Mutating a minibinder against Immunity protein 26

The target is Immunity protein 26 from Verrucomicrobiota, or possibly one domain of it.

Target sequence: MKPFSKILKVKLLQLGDYVAIPRFDGRYVHARIYKGAVGIFSGRHDEPQALERLLGKTPRKFYYYCSLPGGRYQKDWVFIGRVPFEDAEAMWPPAMSTTDGIYKTKPQVYWKGGFMDVTEEELKGKQPWIVHGFTALQEVVSGTYKDPWKKLRRRPADSPA

Starting binder: PTLQEVIDHRDLTLELMEEGASNDTMQEAHAQAKFAKQQSTDPEIIAVAEEIMEKTSEYIAAN

Predicted structure:
Amino acid sequence: MKPFSKILKVKLLQLGDYVAIPRFDGRYVHARIYKGAVGIFSGRHDEPQALERLLGKTPRKFYYYCSLPGGRYQKDWVFIGRVPFEDAEAMWPPAMSTTDGIYKTKPQVYWKGGFMDVTEEELKGKQPWIVHGFTALQEVVSGTYKDPWKKLRRRPADSPA
Amino acid sequence: PTLQEVIDHRDLTLELMEEGASNDTMQEAHAQAKFAKQQSTDPEIIAVAEEIMEKTSEYIAAN
Repeated sequence: MKPFSKILKVKLLQLGDYVAIPRFDGRYVHARIYKGAVGIFSGRHDEPQALERLLGKTPRKFYYYCSLPGGRYQKDWVFIGRVPFEDAEAMWPPAMSTTDGIYKTKPQVYWKGGFMDVTEEELKGKQPWIVHGFTALQEVVSGTYKDPWKKLRRRPADSPA
Repeated sequence: PTLQEVIDHRDLTLELMEEGASNDTMQEAHAQAKFAKQQSTDPEIIAVAEEIMEKTSEYIAAN
């Protein structure tokens, strides 16, 4: 008997979890659950990868998530493995630029749950702070996301600072 | 943020609601407006940001 195949709660995701996210084209991208965010690894694969293939890699993009809790994203996501972060500092996604969103701001990052002023030099190379719900995230990993805020942005949503 | 930026954001958010945008899009709008509110001391900016937050919350609750 398949446990929970119809249940959106097959597993509750926790900090440090690695998952495979099915793209609409049937291939997979892999991710790790950070505090408040999902880190997406580079690469697309025909099948979910074993945990040891993901260990030691750093996600290429991070998306803060306004609706990670709930059963939706776990319905088709494949659990790969659970690895505690080394310490409390490691569980945070990297600092992300808030300067390049839809609002003009002074040089600033989102870091460890808050906003912090930085210099222009410190801002260089930071990823944009992007918040997605489940549907937008699925579209992003599938390459089909159409940014509804595009005409307000000063540059593409995925551009690094 | 500038007042015009937050007004433009509100106007686009309302346009997307009329077009039947997903709750995910409205959750994004809500988070964006909360950020604008937190980044400003201008009461006009705060008022527009709060309007976006209220309308997106109502939309999400209704859909």

All structures and binding outcomes here are computed, and none comes from an experiment.

The first mutant changes binder leucine 12 to valine, threonine 25 to methionine and isoleucine 52 to tryptophan. Leu12 lies against target Trp149, Lys151 and Leu152, Thr25 meets Pro148 and Trp149, and Ile52 has no lasting contact. Predicted binding is greatly reduced. The binder shifts, with Val12 keeping only Trp149 and Met25 only Pro148, while Trp52 grazes target Tyr103. A poorer fit around Trp149 may contribute.

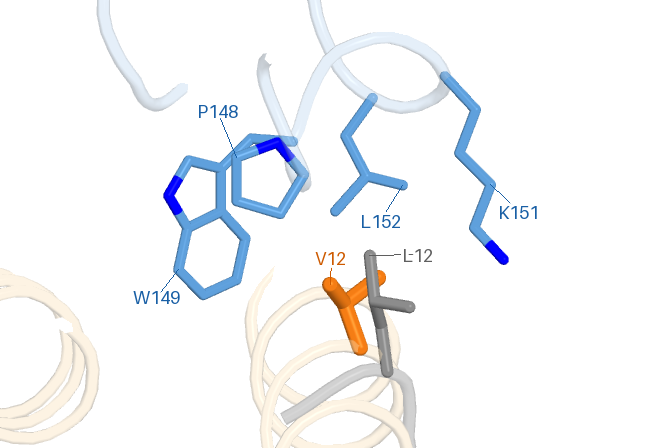
Leucine 12 to valine, with the old side chain gray, the new one orange, and target Pro148, Trp149, Lys151 and Leu152 blue. Throughout, dashed lines are the polar contacts of just the one model drawn; some don't hold up in repeat predictions, and the text doesn't count them.

Again from the start, binder glutamate 5 goes to methionine, aspartate 24 to phenylalanine and isoleucine 52 to valine. Glu5 hydrogen-bonds to the target backbone at Lys104, and Asp24 at Phe134, Thr135 and Ala136. The mutant is a far poorer predicted binder. Met5 and Phe24 touch the target without these bonds, a likely cost of nonpolar side chains, and Val52 stays off the interface.

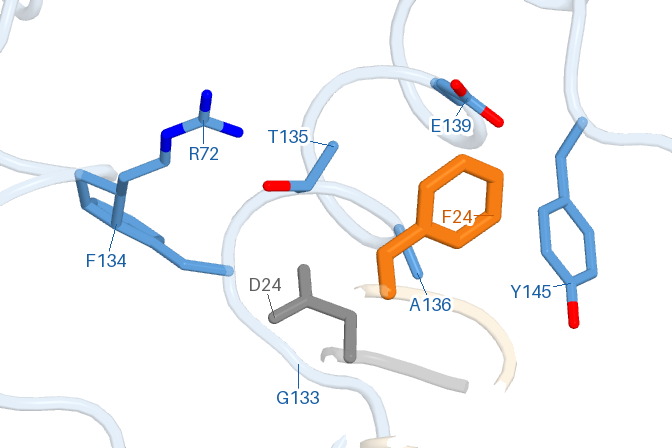
Aspartate 24 to phenylalanine, near target Phe134, Thr135 and Ala136.

Next come binder alanine 29 to isoleucine and alanine 31 to glutamate. The alanines rest on target Trp149 and Val131, respectively. The pair underperforms badly in silico. No reliable pose emerges, though larger side chains may lack room here.

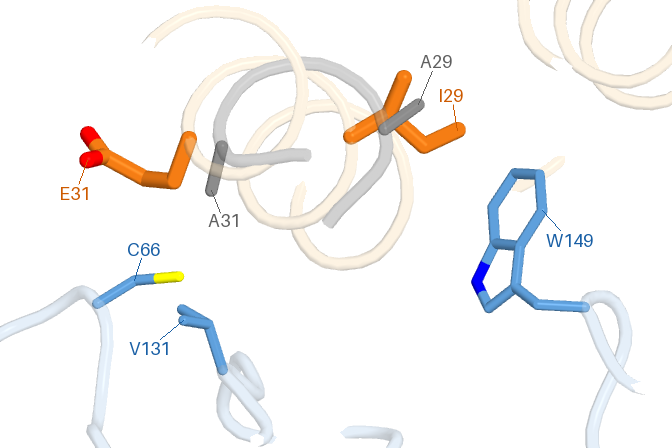
Alanine 29 to isoleucine and alanine 31 to glutamate, with target Cys66, Val131 and Trp149.

Binder valine 6 goes to alanine, threonine 13 to valine and threonine 25 to valine. Val6 contacts target Tyr103, Thr13 grazes Trp149, and Thr25 meets Pro148 and Trp149. Predicted binding is improved, making this the running best. Val13 now sits against Trp149, Val25 keeps both partners, and Ala6 only brushes Tyr103. Replacing hydroxyls with methyls probably suits the nonpolar patch without adding bulk, although no mutation is tested alone.

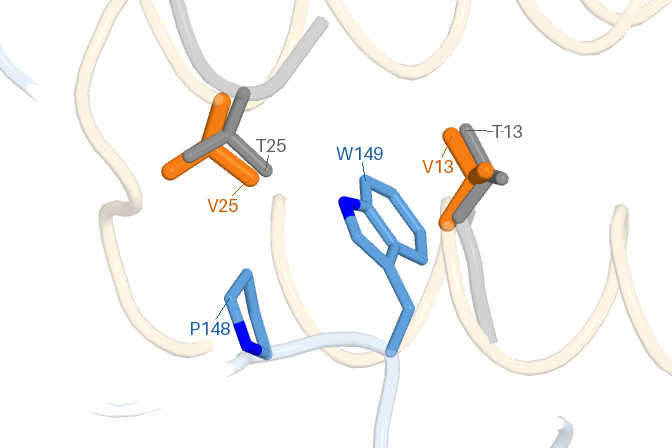
Threonine 13 to valine and threonine 25 to valine, beside target Pro148 and Trp149.

Binder glutamate 5 goes to tyrosine, histidine 9 to phenylalanine and leucine 16 to tryptophan. Glu5 bonds to the target's Lys104 backbone, His9 bonds to Tyr103 amid Ile102, Trp149 and Leu152, and Leu16 covers Pro148 and Trp149. The mutant is predicted to bind far worse. It cannot be placed with confidence, so crowding and lost hydrogen bonds are only possibilities.

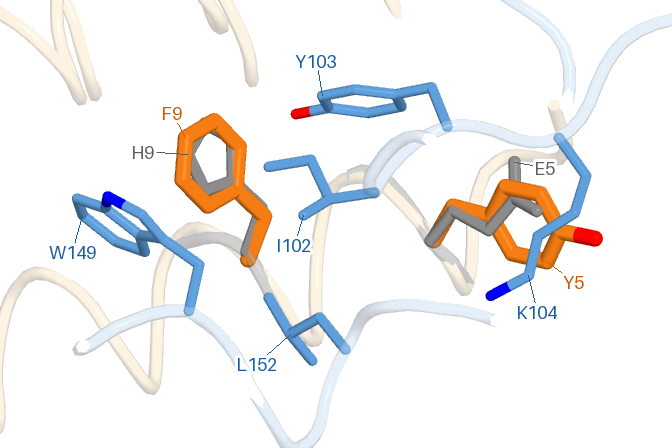
Glutamate 5 to tyrosine and histidine 9 to phenylalanine, overlaid on the earlier pose near target Tyr103, Lys104 and Trp149.

Another mutant takes binder proline 1 to methionine and glutamine 27 to aspartate. Pro1 rests on target Tyr103, and Gln27 skims Cys66 and Ser67. It outperforms the running best in silico and replaces it. Met1 keeps Tyr103 and adds a backbone-to-backbone hydrogen bond with target Lys104, while Asp27 remains peripheral. A more flexible chain end may allow that bond.

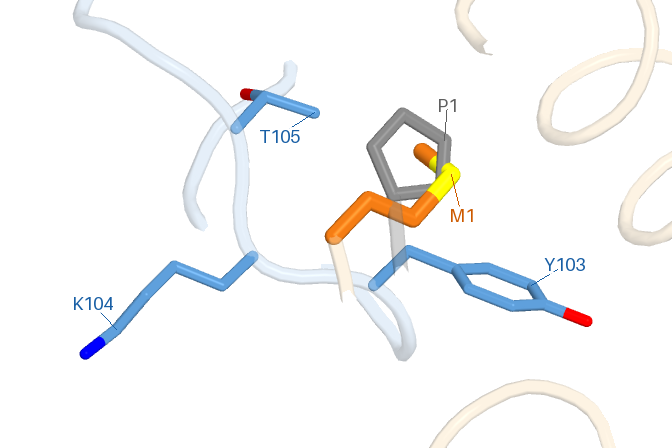
Proline 1 to methionine, with target Tyr103, Lys104 and Thr105.

Binder methionine 1 then goes to glutamate and aspartate 24 to histidine. Both bond to the target backbone, Met1 at Lys104 and Asp24 at Phe134 and Thr135. The combination is predicted to be very harmful. Those bonds vanish, and a new one from His24 to target Glu139 apparently cannot compensate.

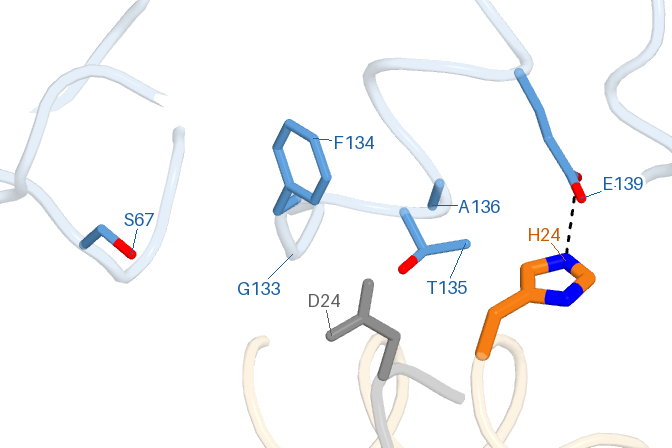
Aspartate 24 to histidine, near target Phe134, Thr135, Ala136 and Glu139.

The next mutations are binder glutamate 5 to tryptophan, leucine 12 to glutamate and valine 25 to serine. Glu5 bonds to target Lys104 and forms a salt bridge with Arg154, while Leu12 and Val25 contact Trp149. Predicted binding is sharply reduced. There is no dependable pose, but polar side chains would plausibly cover that tryptophan poorly.

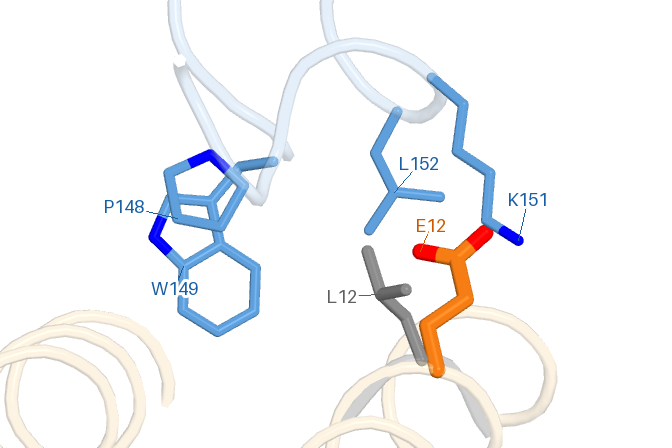
Leucine 12 to glutamate, overlaid on the earlier pose beside target Trp149, Lys151 and Leu152.

Binder methionine 1 goes to proline, glutamine 32 to leucine and phenylalanine 35 to tyrosine. Met1 bonds to target Lys104, Gln32 touches Ile102 and Trp149, and Phe35 meets Thr98, Thr105, Phe115 and Trp129. This is a much poorer predicted binder. Pro1 loses the backbone bond and Leu32 loses Ile102, either of which could matter. Tyr35 lies among target Tyr110, Phe115, Trp129 and Val131.

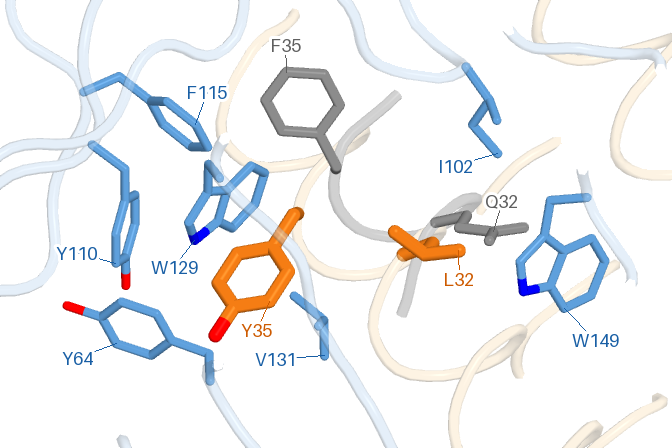
Phenylalanine 35 to tyrosine and glutamine 32 to leucine, with target Ile102, Tyr110, Trp129 and Trp149.

Binder phenylalanine 35 to tyrosine is now paired with glutamate 5 to aspartate. Phe35 starts with the same partners, and Glu5 contacts target Tyr103, Lys104 and Arg154. The mutant is predicted to bind better and becomes the running best. Asp5 keeps the Lys104 backbone bond but drops the salt bridge. Tyr35 again reaches Tyr110, Phe115, Trp129 and Val131, a largely aromatic patch that likely suits its ring. This suggests that the preceding mutant suffers from its other mutations.

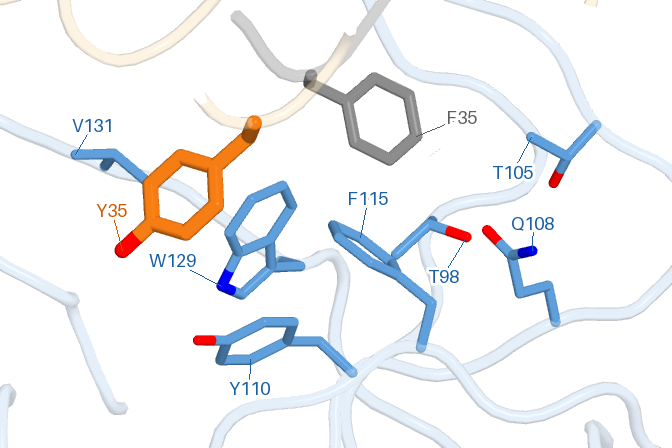
Phenylalanine 35 to tyrosine, among target Tyr110, Phe115, Trp129 and Val131.

Binder leucine 12 goes to alanine and glutamate 28 to glutamine. Leu12 touches target Trp149, Lys151 and Leu152, and Glu28 hydrogen-bonds to His132, Trp149 and the Gly133 backbone. Predicted binding is reduced. Gln28 still bonds to His132 and Trp149, trading Gly133 for target Val131 and Tyr145. Ala12 misses Lys151, and binder Glu15 loses its salt bridge there, so a looser hold on that helix may contribute.

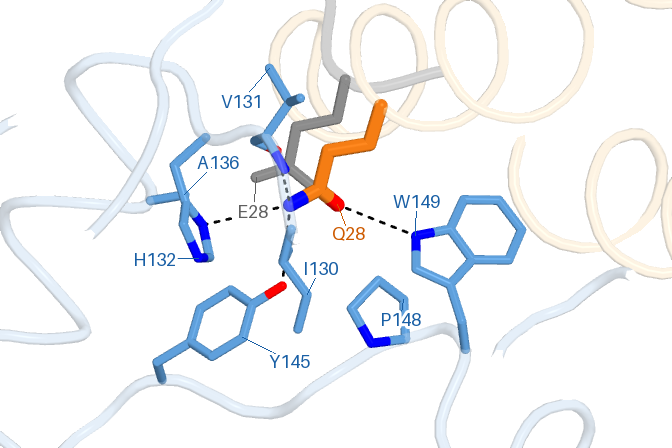
Glutamate 28 to glutamine, with target Val131, His132, Tyr145 and Trp149.

Next, binder alanine 6 goes to isoleucine, aspartate 27 to leucine and glutamine 39 to threonine. Ala6 grazes target Tyr103, Asp27 skims Cys66, and Gln39 bonds to Gln108 and touches Phe115. The mutant underperforms by a wide margin in silico. Ile6 brushes target Trp149, while Leu27 and Thr39 have no stable partners. The binder shifts and loses backbone bonds to target Lys104 and Phe134, suggesting a disturbance well beyond the mutated sites.

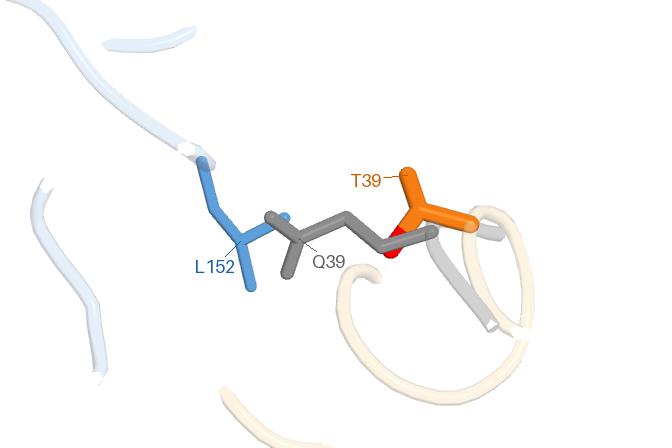
Glutamine 39 to threonine, with the old binder overlaid on the new pose and target Leu152 drawn.

Binder aspartate 8 goes to tyrosine and aspartate 24 to glutamate. Asp8 just reaches target Leu152, and Asp24 bonds to the backbone of Phe134, Thr135 and Ala136. The pair is predicted to be strongly harmful. Tyr8 stays marginal, Glu24 loses the Ala136 bond, and binder His9 leaves target Trp149. Glutamate may be too long to cap this helix well, though these modest changes do not fully explain the drop.

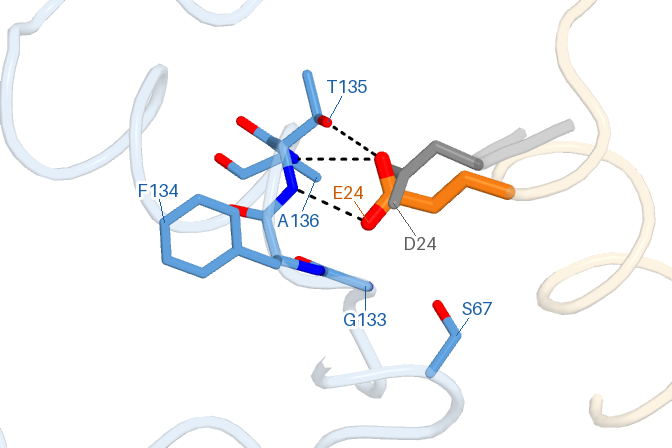
Aspartate 24 to glutamate, beside target Gly133, Phe134, Thr135 and Ala136.

Another mutant changes binder aspartate 5 to leucine, glutamate 28 to tryptophan and glutamine 39 to lysine. Asp5 hydrogen-bonds to target Lys104, Glu28 to His132, Gly133 and Trp149, and Gln39 to Gln108. It is predicted to bind much worse. Its placement is uncertain, but lost polar pairings and a bulky central residue are plausible causes.

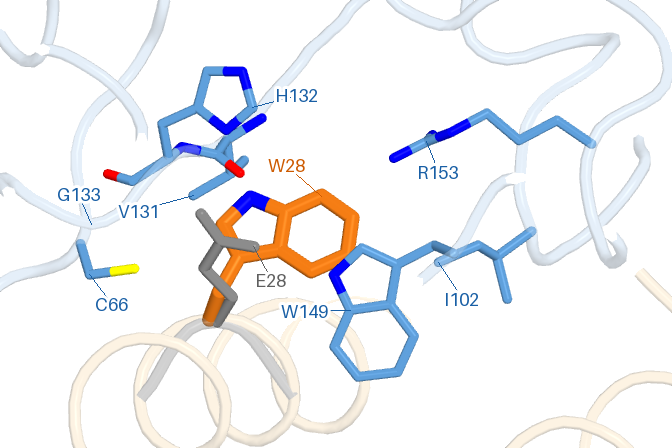
Glutamate 28 to tryptophan, overlaid on the earlier pose near target His132, Gly133 and Trp149.

Binder aspartate 5 goes to glutamate and tyrosine 35 to isoleucine. Asp5 contacts target Tyr103 and Lys104, and Tyr35 occupies the aromatic patch. Predicted binding is essentially unchanged, so the running best stays. Ile35 keeps the patch except for Val131, and Glu5 adds bonds to target Thr105. Binder Met1 and His9 lose their bonds to Lys104 and Tyr103, so gains and losses may cancel.

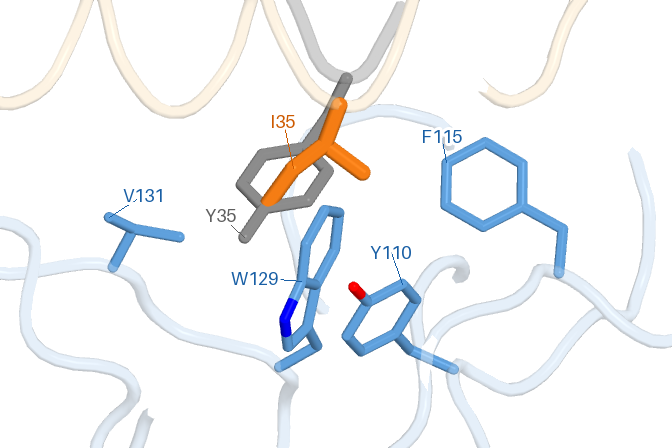
Tyrosine 35 to isoleucine, among target Tyr110, Phe115, Trp129 and Val131.

Binder aspartate 27 goes to valine and tyrosine 35 to arginine. Asp27 grazes target Cys66, and Tyr35 contacts Tyr110, Phe115, Trp129 and Val131. The result is a far poorer predicted binder. Val27 settles against target Cys66 and Leu68, but Arg35 retains only Trp129, suggesting that a charged side chain fits this patch poorly.

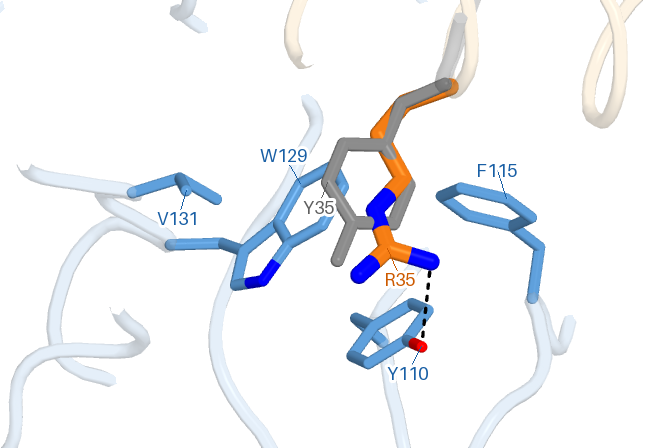
Tyrosine 35 to arginine, with target Tyr110, Phe115, Trp129 and Val131.

The best design overall carries proline 1 to methionine, glutamate 5 to aspartate, valine 6 to alanine, threonines 13 and 25 to valine, glutamine 27 to aspartate and phenylalanine 35 to tyrosine. It is predicted to bind far better than the start, with a confidently modelled interface.

Final binder: MTLQDAIDHRDLVLELMEEGASNDVMDEAHAQAKYAKQQSTDPEIIAVAEEIMEKTSEYIAAN

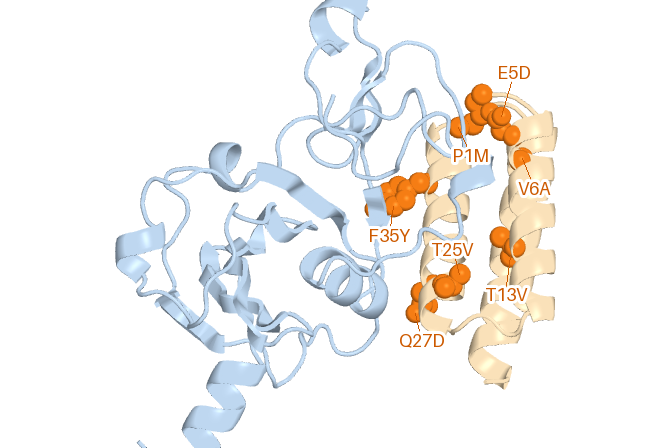
The final complex, with the target pale blue, the binder pale orange and side chains that differ from the start as orange spheres.

The predictions favor moderately sized nonpolar side chains around target Pro148 and Trp149, supplied by binder Leu12, Val13, Leu16 and Val25, with a small Ala29 alongside. At binder position 35, they favor tyrosine against the target's aromatic patch, and isoleucine appears tolerable.

They also favor well-placed hydrogen bonds. Binder Asp24 caps the target helix beginning at Phe134, and Asp5 and the Met1 backbone hold the target's Lys104 backbone. Binder His9 pairs with target Tyr103, Glu28 with His132 and Trp149, and Gln39 with Gln108.

Because the mutations come in groups, the cautions are tentative. The predictions argue against replacing binder Asp24, even with glutamate, shortening or charging Leu12, adding bulk at positions 28, 29 and 31, and placing arginine at position 35.